A binder for this site on the DUF2141 domain-containing protein from Vibrio had to recognise a surface with few polar side chains to pair with. Its loops presented Leu92, Met94, Gly96 and three prolines (Pro97, Pro114 and Pro115), its strands Tyr48, Val81 and Tyr105, and a short helix Phe117. Two acids, Glu46 and Glu51, lay among them. The problem was to cover the nonpolar groups while accommodating these charges and the exposed backbone.

Target sequence: MFRQGALLLATTVLFACNESTPVSNATHTLTLEVATSQTKGDVYVELYQGETSIETRWLNPDALRQPVVFSDIKQGEYAIVVYQDLDGNHELTMSGPIPQEPIGYSNNPRLMGPPSFALVSFAVTKDSTQKITLLDYRS

Starting nanobody sequence: QVQLVESGGGLVQPRGSLRLSCAASGFTEEISYYSWYRQAPGKEREMVSTIVVLLGITNYSDSVKGRFTISRDNAKNTVYLHMNSLKPEDTAVYYCNAESESESPWGQGTQVTVSS

Modelled complex:
Amino acid sequence: MFRQGALLLATTVLFACNESTPVSNATHTLTLEVATSQTKGDVYVELYQGETSIETRWLNPDALRQPVVFSDIKQGEYAIVVYQDLDGNHELTMSGPIPQEPIGYSNNPRLMGPPSFALVSFAVTKDSTQKITLLDYRS
Amino acid sequence: QVQLVESGGGLVQPRGSLRLSCAASGFTEEISYYSWYRQAPGKEREMVSTIVVLLGITNYSDSVKGRFTISRDNAKNTVYLHMNSLKPEDTAVYYCNAESESESPWGQGTQVTVSS
Repeated sequence: MFRQGALLLATTVLFACNESTPVSNATHTLTLEVATSQTKGDVYVELYQGETSIETRWLNPDALRQPVVFSDIKQGEYAIVVYQDLDGNHELTMSGPIPQEPIGYSNNPRLMGPPSFALVSFAVTKDSTQKITLLDYRS
Repeated sequence: QVQLVESGGGLVQPRGSLRLSCAASGFTEEISYYSWYRQAPGKEREMVSTIVVLLGITNYSDSVKGRFTISRDNAKNTVYLHMNSLKPEDTAVYYCNAESESESPWGQGTQVTVSS
């Protein structure tokens, strides 16, 4: 057709025809916005790629006024868990399967207990934002 | 069809060690949570240890903290209870529970006996 790579264009035309041929490992920015009703307690954020933890952060609650940014995130399936450490022990306190501190997960699922990865996973294929609301699952 | 099988119980001397296994099979949904409970004769069943799969968060009853460790085989639906520094008070039938979105079965139990 109009370019010698017409067949190439048919395979990866405008998608892979540039000199910086698209790398399968292109990276993106993942932005996290956390909503909580608690004004105190450090916030733990954990980012999973698949079922593997790849990044953790401890934030003071004032830092939640700004989005949490993860850079250099490759295309893939991810999950985010956030909890607020109200008693200051740097652990998520549990009573059986029930978290005793505010916790939230990507996709903001309605939960009856700890979720599986499949329930909270999302795909990163471009720059994106996850909004997570911390909930009190105590009854 | 859904099944949990505990194994590894037995007779052990005080201050000895034992590893219990709990193998899950037949689940069609992901298991998100495992627990170990125990019941001694004449006592109520009590929690020993738990693990949340996604977070890897472990919890222990006060009576076993520092002596017991729960772990999970990432390649299998199997959870372990590593028991060290065993005491006669640890004598009980040990039960495994696993939780998915819709099912929460129990195993049949494995006997642990610590001689006095």

All structures were computer models, and all effects on binding were predicted from them rather than measured. Numbering ran sequentially along each chain, without an antibody scheme. Mutations were always in the nanobody, and each variant was built on and compared with the best design so far, called the reference.

## Position 101

Glu101→Asp left predicted affinity essentially unchanged, and the starting design remained the reference. This CDR3 glutamate had no persistent contact with the target, and the shorter aspartate only grazed target Ser116 and Leu119. The exchange preserved the charge at a peripheral position, which probably explained its neutrality.

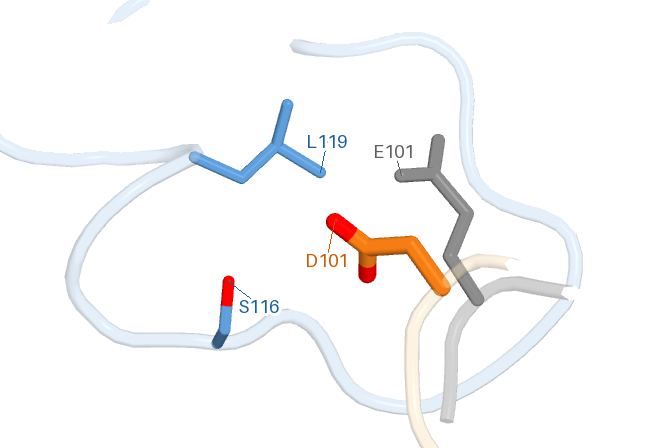
Glu101→Asp near target Ser116 and Leu119, with the old side chain in gray, the new one in orange and target residues in blue. The close-ups each come from a single predicted structure, whose polar contacts are dashed; only those that persist from model to model count as bonds in the text.

## Positions 32, 52 and 55

Ser32→Asp + Val52→Leu + Leu55→Arg produced a large predicted loss, with no reliable binding geometry, and was discarded. In the reference, Ser32 had hydrogen-bonded to the backbone of target Pro114, Val52 had rested against that proline, and Leu55 had covered target Val81. Placing two charges against largely nonpolar groups may have been costly, but the three effects could not be separated.

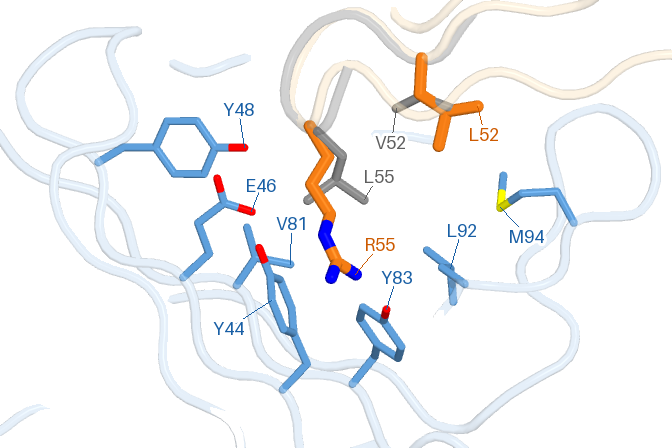
Leu55→Arg and Val52→Leu overlaid on the reference pose, near target Tyr48, Val81, Leu92 and Met94.

## Position 55

With Leu55→Pro, predicted affinity rose, and the variant became the reference. Proline kept this CDR2 position against target Val81. Nearby, binder Thr50 gained contact with target Gly96 and Pro97, and binder Val53 with target Glu51, although binder Glu30, Tyr33 and Leu54 each lost a hydrogen bond. Because proline restricts the backbone while remaining nonpolar, it may have settled the loop into a better-fitting shape.

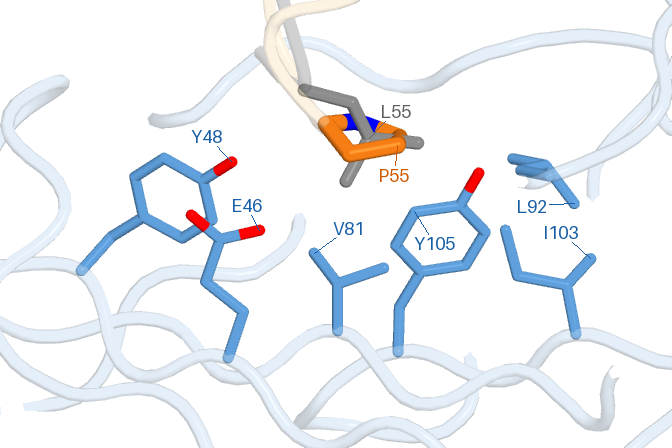
Leu55→Pro beside target Tyr48, Val81, Leu92 and Tyr105.

## Positions 32, 33 and 55

Ser32→Val + Tyr33→Val + Pro55→Ile gave a predicted loss and was not retained. Val32 could not reproduce the serine's hydrogen bond to target Pro114, and Val33 no longer reached target Pro97. Ile55 touched target Tyr48 as well as Val81, but the contacts that had arrived with Pro55 disappeared. Nonpolar character alone thus seemed insufficient, though no single mutation could be blamed.

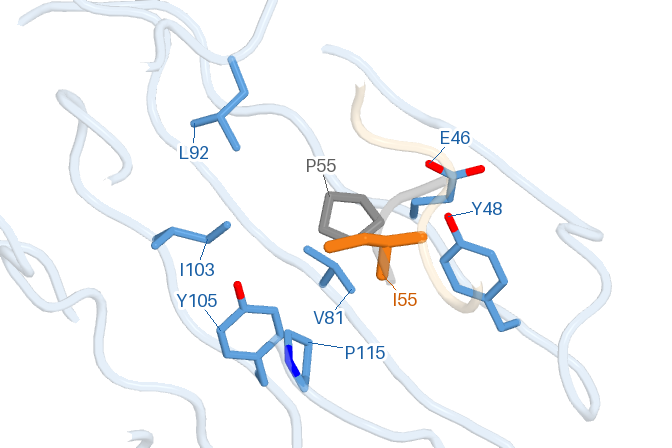
Pro55→Ile among target Tyr48, Val81, Leu92 and Tyr105.

## Position 54

Leu54→Tyr lowered predicted affinity, so leucine stayed. The CDR2 leucine had lain against target Tyr48 and Val81, whereas tyrosine lay against Glu51, Ser116 and Phe117. The longer, rigid side chain apparently did not fit the same space and exchanged a hydrophobic seat on the strands for more polar surroundings.

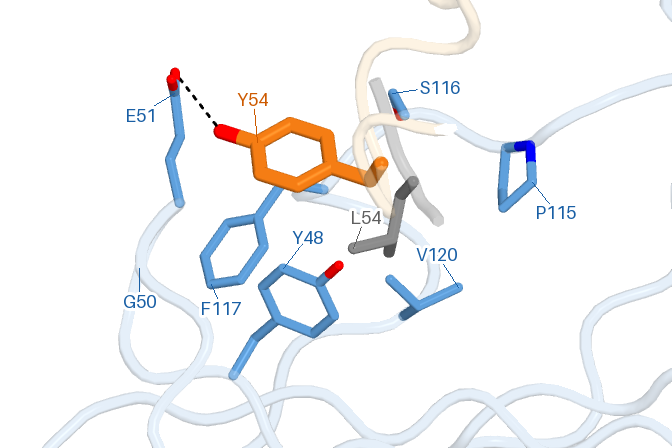
Leu54→Tyr with target Tyr48, Glu51, Ser116 and Phe117.

## Positions 32, 54 and 55

For Ser32→Gly + Leu54→Asp + Pro55→Ser, predicted affinity fell sharply, and the reference stood. No credible complex emerged. The mutations removed the hydroxyl that had bonded to target Pro114 and both nonpolar side chains over target Val81. Aspartate would also have brought a negative charge near target Glu51. Any of these could have contributed.

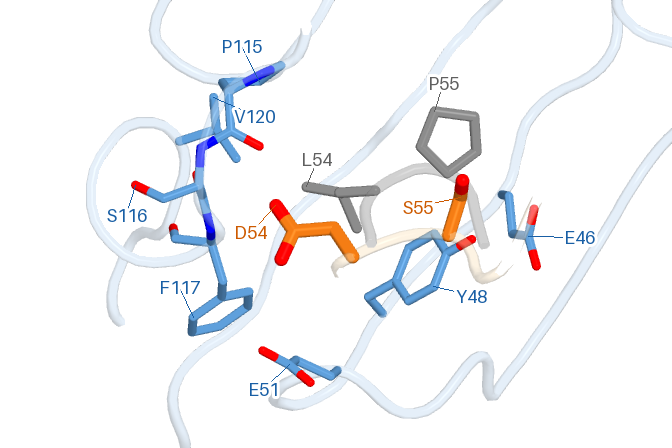
Leu54→Asp and Pro55→Ser overlaid on the reference pose, near target Glu46, Tyr48, Glu51 and Phe117.

## Positions 50, 54 and 55

Thr50→Arg + Leu54→Ile + Pro55→Leu was rejected after a large predicted loss. The model could not place the nanobody with confidence. Thr50 had fitted against target Gly96 and Pro97, where a long, charged arginine might have been hard to accommodate. However, isoleucine also altered the branching next to target Tyr48, and leucine reversed the earlier favorable mutation, leaving the cause unresolved.

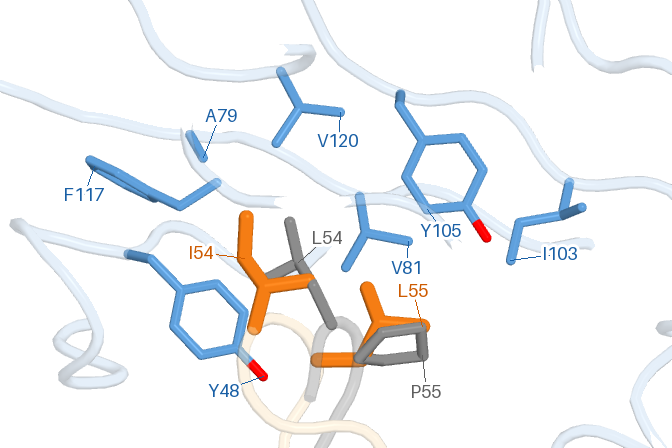
Leu54→Ile and Pro55→Leu near target Tyr48, Val81, Tyr105 and Phe117.

## Positions 32, 33 and 54

Ser32→Pro + Tyr33→Pro + Leu54→Pro caused a steep fall in predicted affinity and was dropped, having yielded no dependable pose. The original side chains had engaged target Pro97, Pro114, Pro115, Tyr48 and Val81. Three prolines removed those side chains and constrained both CDR1 and CDR2, possibly distorting the loops. The benefit of proline at position 55 did not extend to this combination.

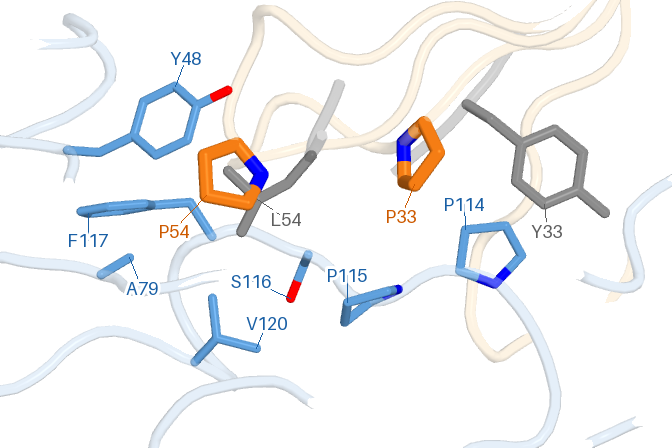
Leu54→Pro and Tyr33→Pro near target Tyr48, Pro114, Pro115 and Phe117.

## Position 59

Asn59→Ile resulted in a predicted loss, and asparagine was kept. Its amide had hydrogen-bonded to the backbone of target Gly96 while the side chain touched Met94. Isoleucine preserved only the methionine contact, and binder Thr50 lost its contacts with target Gly96 and Pro97. The exposed backbone of this loop appeared to need a polar partner.

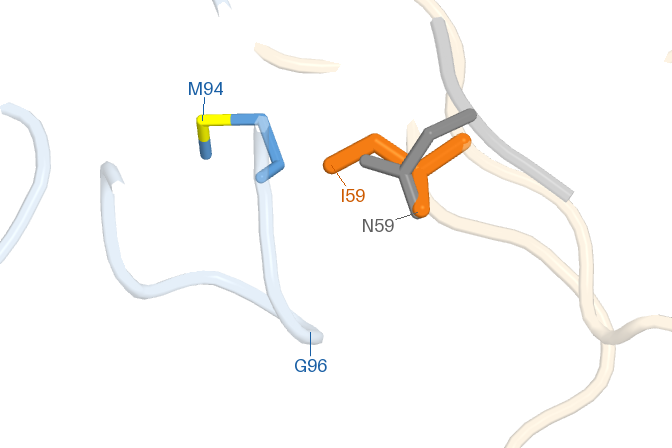
Asn59→Ile beside target Met94 and Gly96.

## Positions 30, 33 and 50

Glu30→Leu + Tyr33→Lys + Thr50→Val brought a large predicted loss and no trustworthy pose, and was set aside. Glu30 had accepted hydrogen bonds from the backbone of target Phe117 and Ala118, a typical role for a carboxylate at the start of a helix and one that leucine cannot fill. The variant also lost the aromatic ring and the threonine hydroxyl beside target Pro97, so the contribution of Glu30 was not isolated.

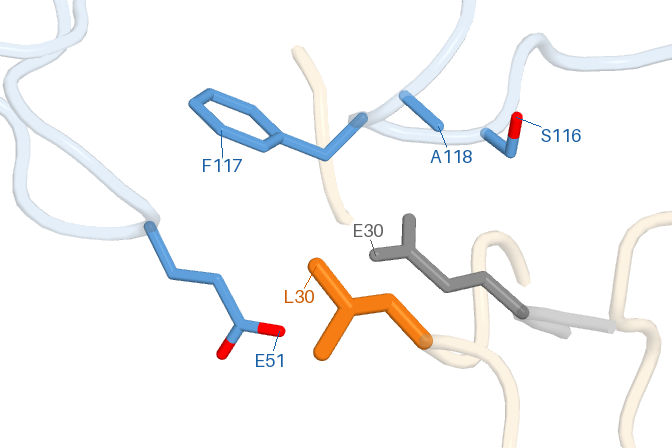
Glu30→Leu near target Glu51, Ser116, Phe117 and Ala118.

## Position 52

Predicted affinity fell with Val52→Trp, which was not adopted. Valine had touched target Pro114, and tryptophan additionally reached target Leu92, Met94, Pro99 and Ile103. Yet binder Thr50 lost target Gly96 and Pro97, and binder Leu54 lost target Val81. The bulky indole seemed to win its contacts by displacing its neighbors.

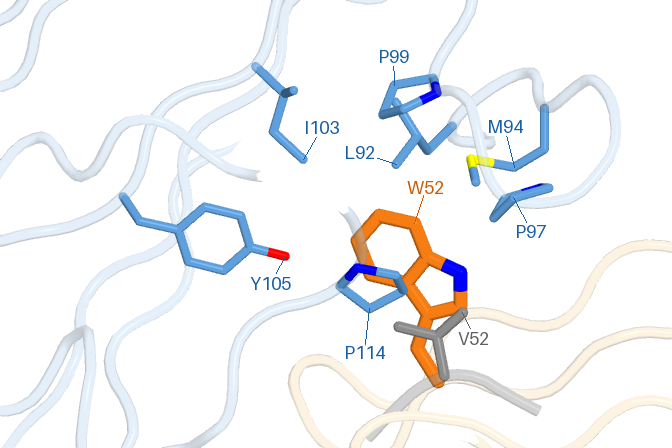
Val52→Trp among target Leu92, Met94, Pro99, Ile103 and Pro114.

## Position 99

Glu99→Arg gave a predicted gain and was carried into the new reference. Neither side chain at this CDR3 position made lasting contact with the target, so the contacts did not explain the result. Long-range attraction to the acidic target, or an effect on the nanobody's own loop, remained conjecture.

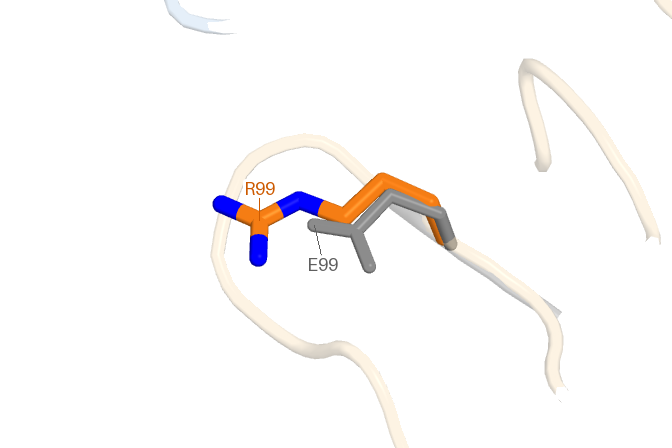
Glu99→Arg, with no target residue close enough to be drawn.

## Positions 32, 57 and 100

Ser32→Thr + Ile57→Ser + Ser100→Thr raised predicted affinity substantially, and all three entered the reference. Thr32 lost the serine's hydrogen bond but lay along target Pro114, Pro115 and Ser116. Ser57 kept the isoleucine's contacts with target Leu92 and Met94, while position 100 stayed clear of the target.

Elsewhere, binder Val52 gained target Met94 and binder Glu30 gained target Phe117, despite approaching the like charge of target Glu51. Some contacts were lost, including a backbone hydrogen bond from binder Gly56 to target Tyr48. An added methyl at 32 and less bulk at 57 may have allowed closer seating, but the gain belonged to the set.

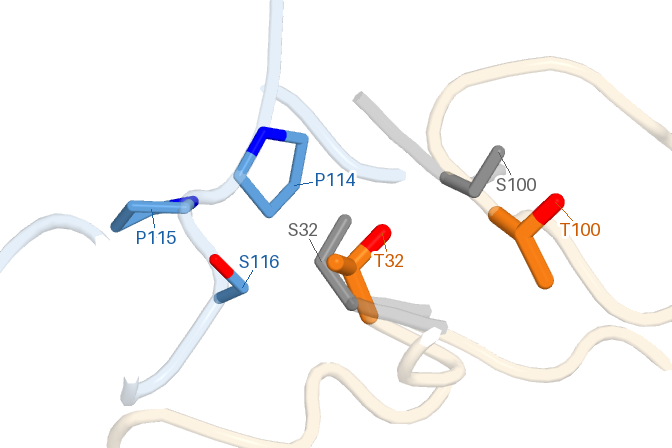
Ser32→Thr and Ser100→Thr, shown with target Pro114, Pro115 and Ser116.

## Position 57

Ser57→Leu led to a large predicted loss, so serine remained. Leucine touched target Leu92 but no longer Met94. Binder Val52 lost target Pro97 and binder Pro55 lost target Leu92, although the Gly56 hydrogen bond returned. Since isoleucine had reached both Leu92 and Met94 in earlier references, leucine's shape, as well as its size, may have disturbed the seating of CDR2.

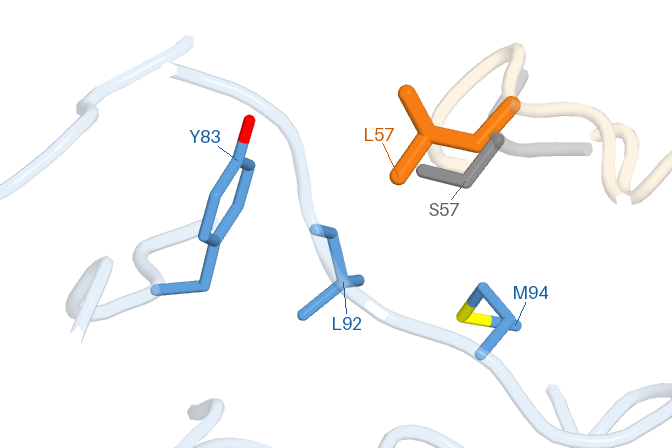
Ser57→Leu beside target Tyr83, Leu92 and Met94.

## Position 55 and a carboxylate

After Pro55→Glu, predicted affinity dropped markedly and no reliable pose remained, leaving the reference unchanged. Proline had been lodged against target Val81 and Leu92. Glutamate would have loosened the loop and placed a carboxylate on this hydrophobic patch near target Glu46, probably incurring both desolvation and repulsion.

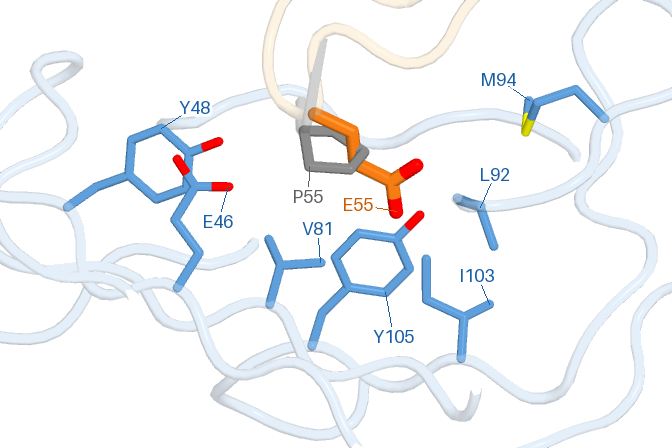
Pro55→Glu overlaid on the reference pose, near target Glu46, Tyr48, Val81 and Leu92.

## Positions 33, 55 and 57

Tyr33→Arg + Pro55→Lys + Ser57→Tyr incurred a large predicted loss and was discarded without a convincing model of the complex. It put positive charges where the reference had met target Pro97, Pro114 and Val81, and a large ring where serine had fitted against Leu92 and Met94. This variant alone could not distinguish among these possible liabilities.

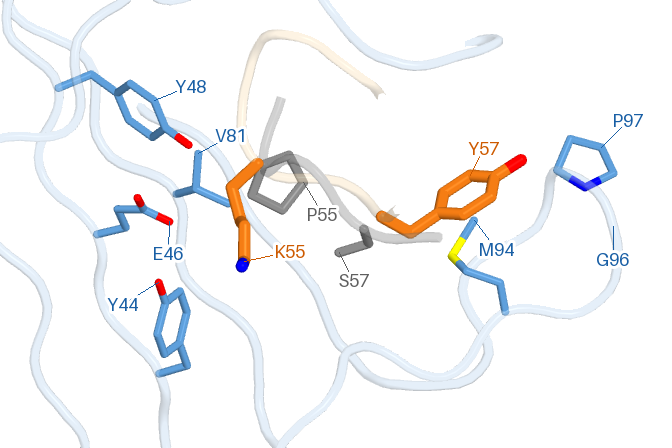
Pro55→Lys and Ser57→Tyr near target Glu46, Tyr48, Val81 and Met94.

## Position 33

Tyr33→Arg by itself sharply reduced predicted affinity, and tyrosine was retained. The ring had spanned target Pro97 and Pro114, whereas arginine touched only Pro97. Binder Thr50 and Val52 also lost contacts with the target's Gly96–Pro97 segment, and binder Asn59 lost its hydrogen bond there. Aromatic faces pack well against proline, and this one probably helped hold its neighbors in place.

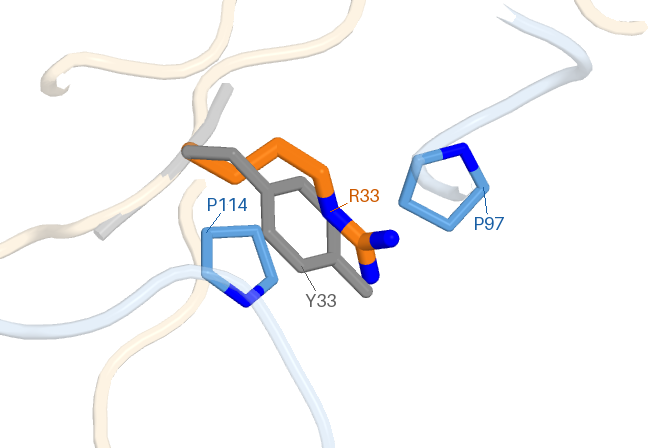
Tyr33→Arg beside target Pro97 and Pro114.

## Position 55 and an amine

Pro55→Lys alone also gave a large predicted loss and was rejected, with no well-defined pose. Lysine might in principle have paired with target Glu46, but it replaced the ring that had covered target Val81 and Leu92. As both charges fared badly here, the likelier cause was loss of nonpolar contact or loop rigidity, whatever the sign of the charge.

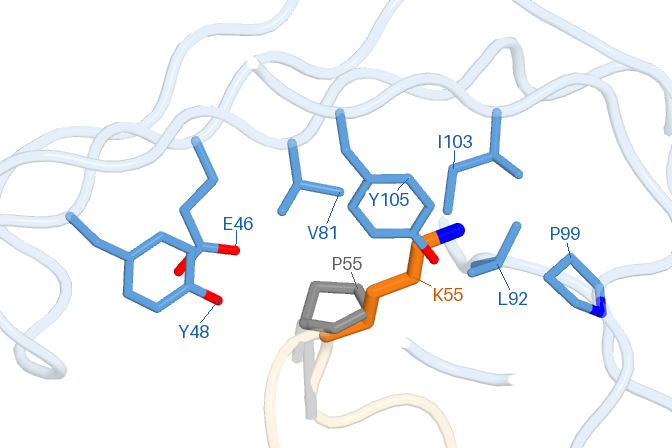
Pro55→Lys overlaid on the reference pose, near target Glu46, Tyr48, Val81 and Leu92.

## The resulting design and the site's preferences

The best design carried Ser32→Thr + Leu55→Pro + Ile57→Ser + Glu99→Arg + Ser100→Thr. It had a confidently modelled interface and a large predicted gain over the start.

Final nanobody sequence: QVQLVESGGGLVQPRGSLRLSCAASGFTEEITYYSWYRQAPGKEREMVSTIVVLPGSTNYSDSVKGRFTISRDNAKNTVYLHMNSLKPEDTAVYYCNARTESESPWGQGTQVTVSS

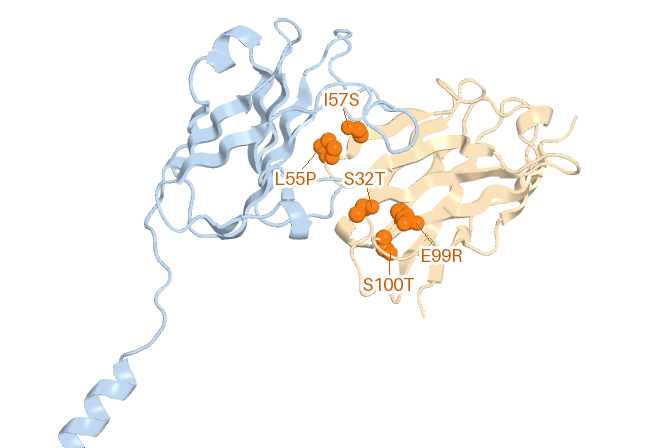
The final complex, with the target in pale blue, the nanobody in pale orange and side chains differing from the start as orange spheres.

CDR1 and CDR2 carried the interface. The predictions favored an aromatic ring at binder position 33 across target Pro97 and Pro114, a compact valine at 52, leucine at 54 against target Tyr48, Val81 and Phe117, and proline at 55 over target Val81 and Leu92. Polar groups were suited to exposed backbone: binder Asn59 at target Gly96 and, on less direct evidence, binder Glu30 at the start of the helix. Small hydroxyl-bearing residues at 32, 50 and 57 completed the modelled fit, although threonine at 32 and serine at 57 were introduced only together. Arginine was preferred to glutamate at 99 without touching the target.

The predictions disfavored either charge at 55, arginine at 33, large aromatic rings at 52 and 54, leucine at 57 and loss of the amide at 59. Overall, they favored closely fitted nonpolar side chains and a few backbone-directed hydrogen bonds over added hydrophobic bulk.